The target is a UBP-type domain-containing protein.

Target sequence: MFHKKKQCKHFKNITNTVSPKTQGCEECEKEGNTWNSLRMCLDCGHVGCDRASSGKHAEEHFKKTKHPIMVELPEKRWSWCYIHDSYY

Starting nanobody, numbered sequentially rather than by an antibody scheme: QVQLVESGGGVVQPGRSLRLSCAASGFPISEGFMGWYRQAPGKQRELVAYINSNSGIIRYADSVKGRFTISRDNSKNTMYLQMNSLKPEDTAVYYCARTVIGPGDKTYWGQGTQVTVSS

In silico complex, binder last:
Amino acid sequence: MFHKKKQCKHFKNITNTVSPKTQGCEECEKEGNTWNSLRMCLDCGHVGCDRASSGKHAEEHFKKTKHPIMVELPEKRWSWCYIHDSYY
Amino acid sequence: QVQLVESGGGVVQPGRSLRLSCAASGFPISEGFMGWYRQAPGKQRELVAYINSNSGIIRYADSVKGRFTISRDNSKNTMYLQMNSLKPEDTAVYYCARTVIGPGDKTYWGQGTQVTVSS
């Protein structure tokens, strides 16, 4: 018997109309650096690199803005909540 | 330790079927973020299908929709890819993968199994 994990409450404040602001990691593009993989903030469309990247810009964006929900790019296969430390 | 072992590849004629298996150990397959990927010669590895066990979502690449079906048998800790109506463009090494998702995610790959579709 499966128990699907329900989305946390932080998803209630997110619209699905947010578009990515940049094609790559916003900060890495300005710095001329590369990234491993990308996340998009579902509150505002910021695109940042993951923790495996040197810049860790998606997590730094959460630390600065407190926007809790990111989605994996480009396939949008899962979302992450930094407050609940969980994926959906 | 996480291990993934693919099997079931082979050489088949167009229009035939194959079923790939991915035997998993070190984690329960019912709770993993799992997928099938493929890599044709000279091309990048591409997503074929995935299961997000937390959301319950299963998705397929457009090129395989309606022809391929991903499934799991939890009692055998095994994931499957049923591939029907095979075409030459499906020729590739097929990999199963598990992603451990966190603030930085990590993907574990199997060794791959060759699928060749030729007349």
């Amino acid at each position: 018997m499966f128990h699907k994990k329900k989305q946390c409450k932080h998803f209630k404040n997110i619209t699905n109309t947010v578009s990515p602001k940049t094609q790559g990691c916003e900060e890495c593009e300005k710095e001329g650096n590369t990234w491993n993989s990308l996340r998009m903030c579902l509150d505002c469309g910021h695109v940042g690199c993951d923790r495996a990247s040197s810049g860790k810009h998606a997590e730094e964006h959460f630390k600065k803005t407190k926007h809790p929900i990111m989605v994996e790019l480009p396939e949008k296969r899962w979302s992450w909540c930094y407050i609940h430390d969980s994926y959906y | 330790q996480v291990q993934l072992v693919e099997s079931g590849g082979g050489v088949v004629q167009p229009g035939r079927s194959l079923r790939l298996s991915c035997a998993a150990s070190g984690f329960p397959i019912s709770e993993g973020f799992m997928g099938w990927y493929r890599q044709a010669p000279g091309k990048q590895r591409e997503l074929v299908a995935y299961i997000n066990s937390n959301s319950g979502i299963i998705r397929y690449a457009d090129s395989v929709k309606g022809r391929f079906t991903i499934s799991r048998d939890n009692s055998k800790n095994t994931m499957y890819l049923q591939m029907n109506s095979l075409k030459p463009e499906d020729t590739a090494v097929y990999y199963c993968a598990r992603t451990v998702i966190g603030p930085g995610d990590k993907t574990y790959w199997g060794q791959g199994t060759q699928v060749t579709v030729s007349s």

Every structure and binding effect here is computed, not measured.

Does the S55E variant retain less affinity for the target than the starting design, our current lead?

Prediction: Yes, far less. Ser55, in the binder's CDR2, only grazes target Lys4 and Tyr88. A glutamate near a lysine might look attractive, but the variant cannot be placed reliably on the target, so no new contacts explain the loss.

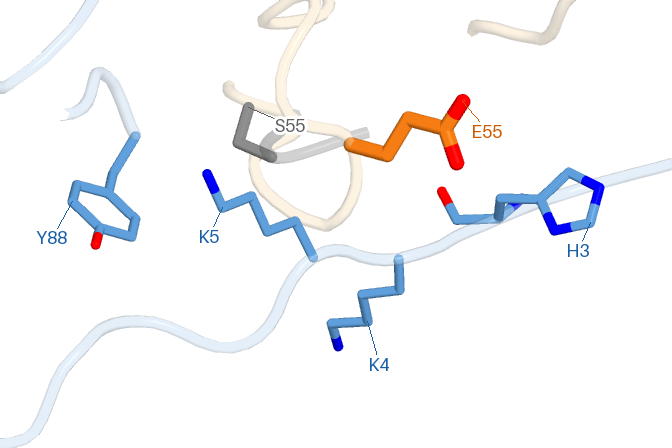
S55E beside target His3, Lys4, Lys5 and Tyr88, with the old side chain gray, the new one orange and target residues blue. Here and below, any dashes link polar atoms that lie close in one sampled model; the text follows the consensus of the predictions, so the two can differ.

I101M: keep or toss, binding-wise?

Prediction: Toss; binding worsens sharply. Ile101 in CDR3 rests against target Trp78, Trp80 and Tyr87, whereas methionine yields no trustworthy complex. Both are hydrophobic, so this aromatic patch may object to a longer, more flexible chain.

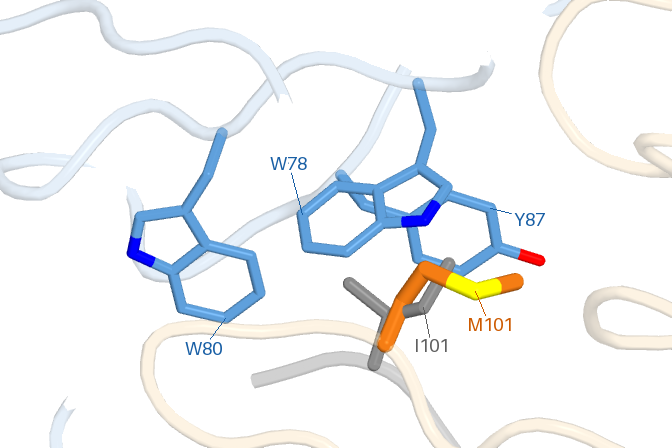
I101M with target Trp78, Trp80 and Tyr87.

Could you check whether G102K gives the target a stronger partner than the current lead?

Prediction: No, a much weaker one. Gly102 in CDR3 brushes target Trp78 and Trp80, and with lysine the binding arrangement becomes uncertain. There may be little room for a side chain here.

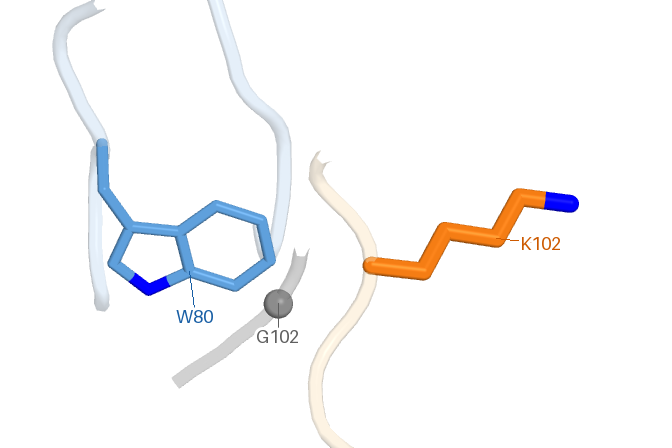
G102K laid onto the earlier design's pose, beside target Trp80.

Is the variant with F33L and D105S a gain, a loss or neutral for binding?

Prediction: Neutral, and neither edit is kept. In CDR1, Phe33 contacts target Arg77 and Trp78, while leucine reaches only Arg77. In CDR3, Ser105 trades aspartate's salt bridge with target Arg39 for a hydrogen bond and gives up packing against Trp78, but it also removes a negative charge near target Asp50. Costs and benefits may cancel.

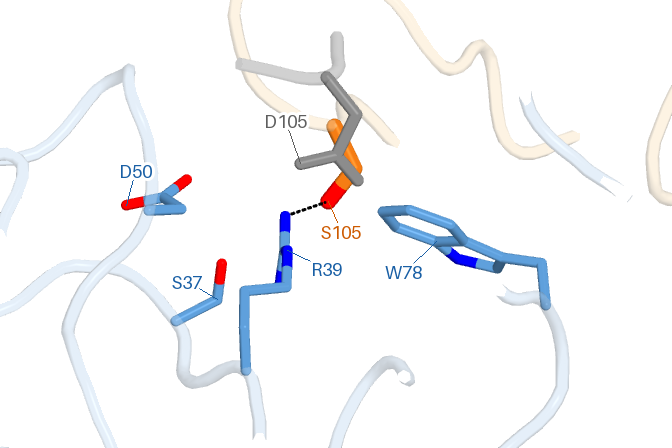
D105S with target Ser37, Arg39, Asp50 and Trp78.

Does the variant with G104D and D105S retain less affinity than the current lead?

Prediction: No, it holds more, and both CDR3 edits carry forward. Gly104 hardly meets target Arg51, whereas Asp104 lies against Arg51 and Ala52. Ser105 loses the salt bridge and only skims target Arg39, Asp50 and Trp78. Moving the negative charge away from Asp50 and toward Arg51 plausibly helps, though neither edit is tested alone.

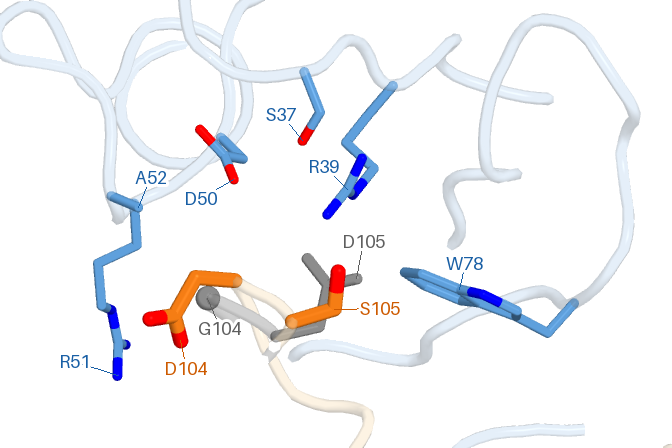
G104D and D105S with target Ser37, Arg39, Asp50, Arg51, Ala52 and Trp78.

I101P: keep or toss?

Prediction: Keep; binding improves, making this the current lead. Proline holds on to target Trp78 and Tyr87 but releases Trp80. Around it, binder Phe33 reaches Tyr87, and the binder's Gly102 backbone and Ser105 gain hydrogen bonds to target Arg39. Proline's ring restricts the backbone, which may hold CDR3 in a shape that serves its neighbours.

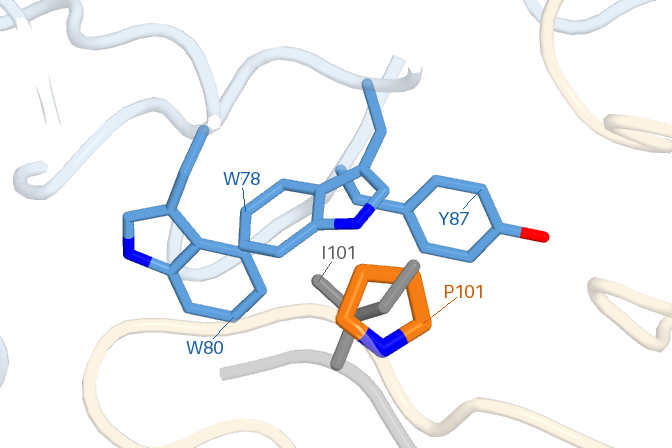
I101P with target Trp78, Trp80 and Tyr87.

Would G102F give the target a stronger partner than the current lead?

Prediction: No, a far weaker one. Binder Gly102 now bonds to target Arg39 through its backbone, and phenylalanine leaves no dependable fit. A charged and an aromatic replacement have fared alike, which suggests a problem of space or backbone shape.

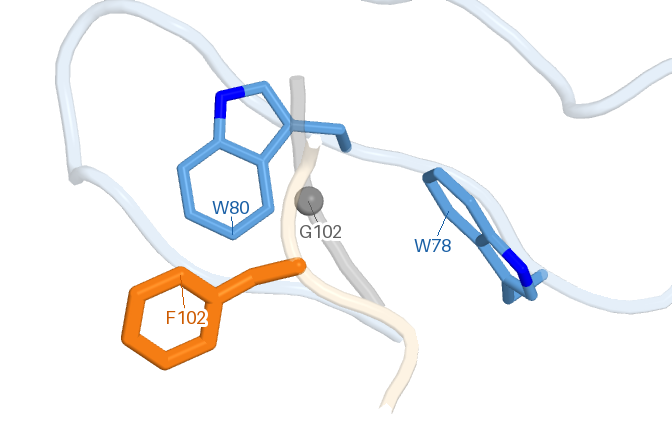
G102F with target Trp78 and Trp80.

How would you label F33I for binding: gain, loss or neutral?

Prediction: Gain, and it becomes the current lead. Isoleucine meets the same target residues as phenylalanine: Arg77, Trp78 and Tyr87. The differences lie elsewhere. The binder's Gly32 backbone takes over from Glu31 in bonding to Tyr87, Asn54 adds a hydrogen bond to that tyrosine, and framework Leu47 meets target Glu75. Meanwhile binder Asp104 leaves target Ala52, and Ser105 loses its bond to target Arg39. The smaller, branched side chain may let CDR1 and CDR2 settle better around Tyr87.

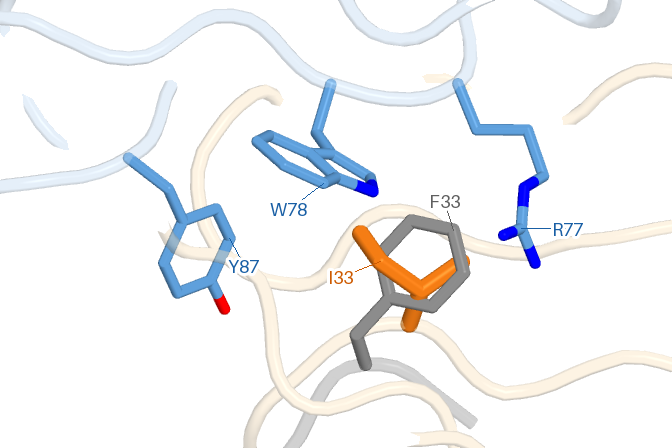
F33I with target Arg77, Trp78 and Tyr87.

Does N54R retain less affinity than the current lead?

Prediction: No, it retains about the same, and the lead stands. Asn54 in CDR2 lies against target Lys5 and Tyr87, pairs backbone to backbone with Lys5, and hydrogen-bonds to Tyr87's backbone and side chain. Arginine leaves Lys5, but bonds to Tyr87 through its own backbone and stretches along target Tyr87 and Tyr88, apparently a fair exchange.

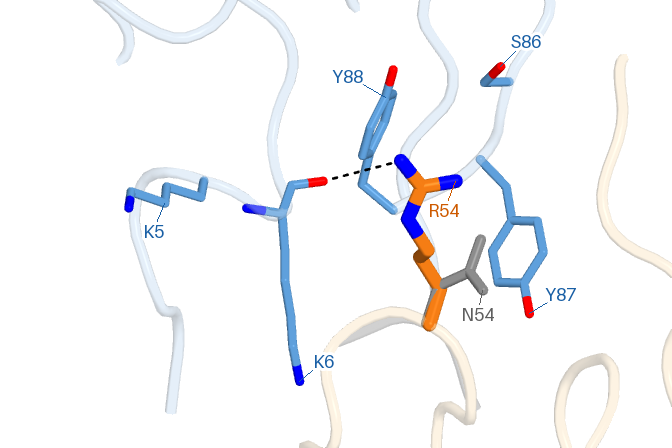
N54R with target Lys5, Lys6, Ser86, Tyr87 and Tyr88.

N54D: for binding, do we keep it or toss it?

Prediction: Toss; binding worsens greatly. Aspartate stays against target Lys5 and Tyr87 and even forms a salt bridge with Lys5. Yet asparagine's hydrogen bonds disappear, and binder Ile33 slips off Tyr87. Aspartate has nearly the same shape, but its side chain cannot donate a hydrogen bond, and the charge pair seems poor compensation.

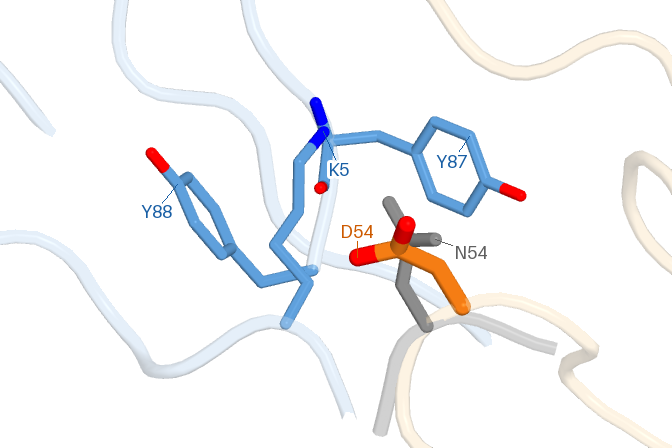
N54D with target Lys5, Tyr87 and Tyr88.

Can you tell whether E31M with S105R gives the target a stronger partner?

Prediction: No, a weaker one. Position 31 in CDR1 only brushes target Tyr87, before and after. Binder Arg105 keeps serine's contact with target Trp78 and adds a salt bridge to Glu72, but brings its positive charge near target Arg77. Repulsion may outweigh the bridge, although the methionine could share the blame.

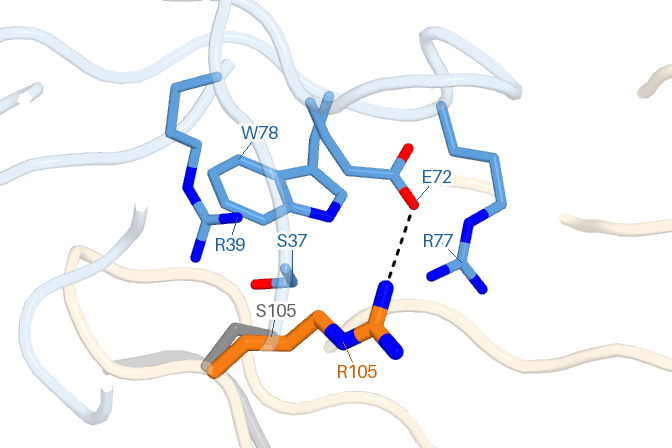
S105R with target Ser37, Arg39, Glu72, Arg77 and Trp78.

Gain, loss or neutral: what do R59S and G102P together do to binding?

Prediction: Loss, and a large one. Position 59 in CDR2 has no lasting target contact in either form. Binder Pro102 gains packing against target Trp78, Trp80 and Tyr87, and Leu47 reaches target Arg77, but glycine's backbone bond to Arg39 is gone. Binder Pro103 also loses its backbone bond to target Arg51 and its contact with Tyr82, and binder Asp104 leaves Arg51. Proline probably distorts the loop here, though its effect is not isolated.

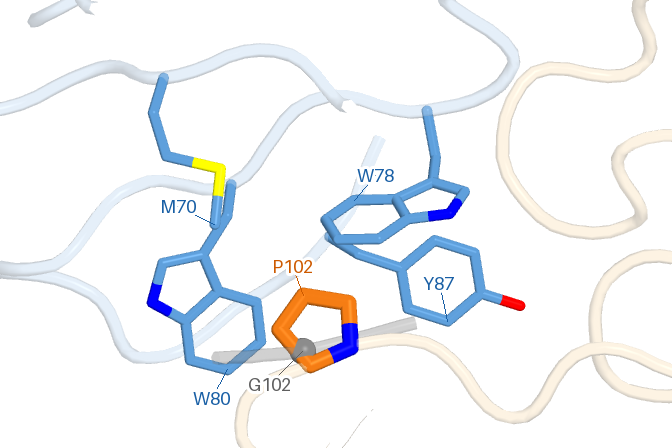
G102P with target Met70, Trp78, Trp80 and Tyr87.

Does P101I retain less affinity than the current lead?

Prediction: Yes, much less. Isoleucine recovers target Trp80 alongside Trp78 and Tyr87, and binder Asp104 gains packing and a hydrogen bond with target Ala52. However, the backbone bonds from binder Gly102 to target Arg39 and from binder Pro103 to target Arg51 break, and Pro103 comes away from Trp80. This supports the idea that Pro101 works by positioning the loop.

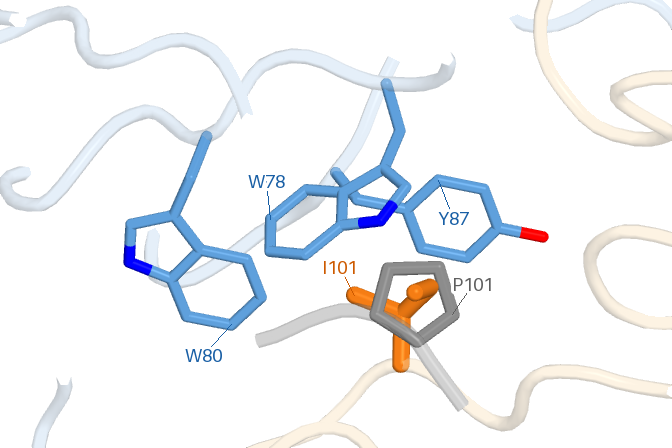
P101I with target Trp78, Trp80 and Tyr87.

N52S with P101G: keep or toss?

Prediction: Toss; binding worsens. Asn52 in CDR2 hydrogen-bonds to the backbones of target Arg77 and Tyr88, while the shorter serine finds no stable partner. Gly101 scarcely reaches target Trp78 and Tyr87, where proline sat. Binder Gly32, Ile33 and Asn54 all lose interactions with Tyr87, although Asn54 gains contact with Tyr88 and Asp104 forms a salt bridge with target Arg51. Shorter reach, a looser CDR3 or both could be responsible.

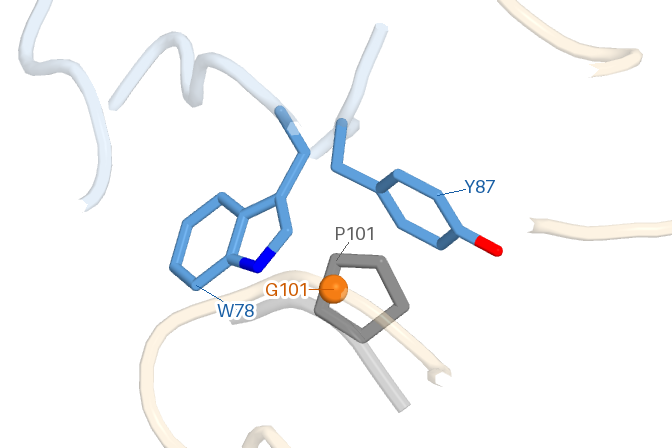
P101G with target Trp78 and Tyr87.

Does S30N offer the target a stronger partner than the current lead?

Prediction: No, an equivalent one, so serine stays. Neither residue makes a persistent target contact from this CDR1 position, which probably explains the indifference.

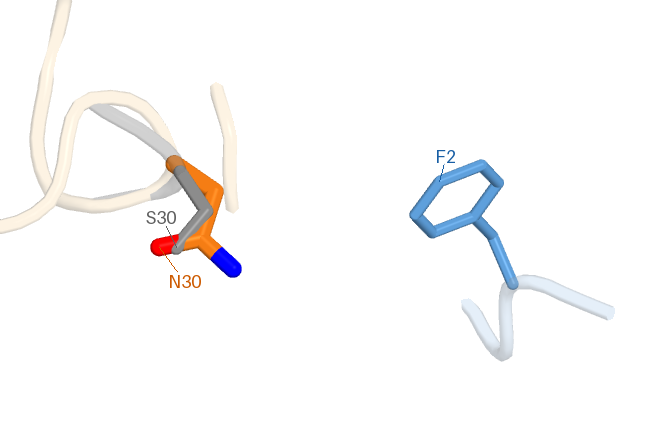
S30N with target Phe2.

Which binding label fits T99N: gain, loss or neutral?

Prediction: Neutral, and the lead is unchanged. Thr99 in CDR3 leans on target Arg77 and hydrogen-bonds to it. Asparagine keeps the packing but bonds to target Trp78 instead. Framework Tyr37 gains a hydrogen bond to target Glu75, while binder Ile33 loses contact with target Tyr87. These trades appear to balance.

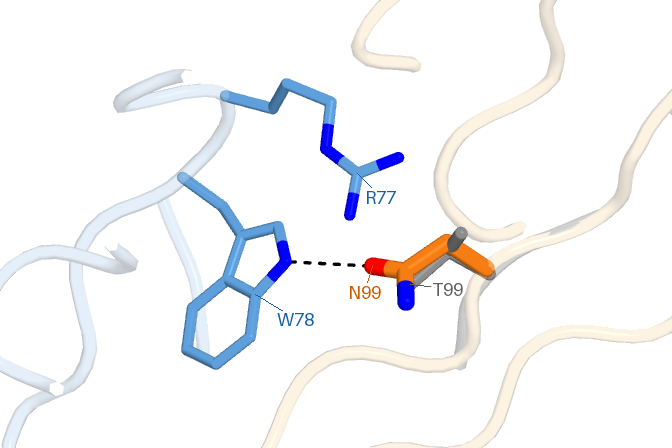
T99N with target Arg77 and Trp78.

Does N54I retain less affinity than the current lead?

Prediction: Yes, it retains less. Isoleucine preserves the backbone bond with target Lys5 and the packing against Lys5 and Tyr87, but loses the hydrogen bonds to Tyr87, which also parts from binder Ile33. Asparagine and arginine both bond to Tyr87, while aspartate and isoleucine do not, so such bonding seems to be what this position needs.

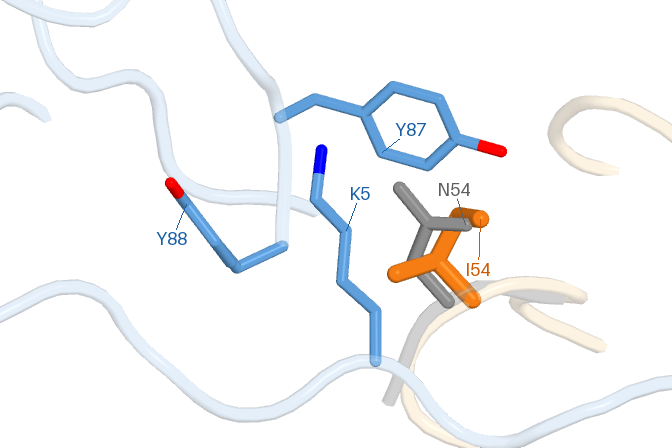
N54I with target Lys5, Tyr87 and Tyr88.

The best design overall carries F33I, I101P, G104D and D105S. It is predicted to bind far better than the start, and its interface is modelled with confidence.

Final sequence: QVQLVESGGGVVQPGRSLRLSCAASGFPISEGIMGWYRQAPGKQRELVAYINSNSGIIRYADSVKGRFTISRDNSKNTMYLQMNSLKPEDTAVYYCARTVPGPDSKTYWGQGTQVTVSS

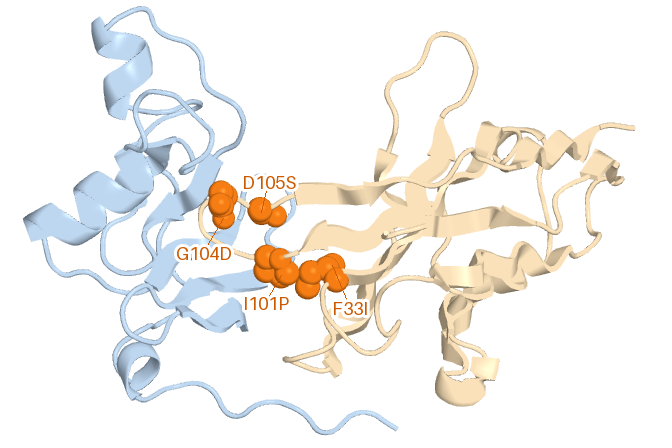
The whole final complex, with the target pale blue, the binder pale orange and the side chains that differ from the start as orange spheres.

So what does this target want from a binder? The predictions favor compact hydrophobic residues, Ile33 and Pro101, against target Trp78 and Tyr87. They favor a CDR3 in which Pro101, Gly102 and Pro103 present backbone hydrogen bonds to target Arg39 and Arg51, followed by an acidic residue at 104 and a small neutral one at 105, a pair supported only in combination. In CDR2 they favor Asn52 reaching the target backbone, and a residue at 54 that hydrogen-bonds to Tyr87. Binder Tyr37, Tyr50 and Thr99 surround target Arg77, with asparagine tolerated at 99.

The predictions argue against replacing binder Gly102, against methionine or isoleucine at 101, against aspartate or isoleucine at 54, and against glutamate at 55. Arginine at 105 is suspect as well. On this surface, a new salt bridge or extra packing is not expected to pay if it costs the hydrogen bonds that hold the loops against the target.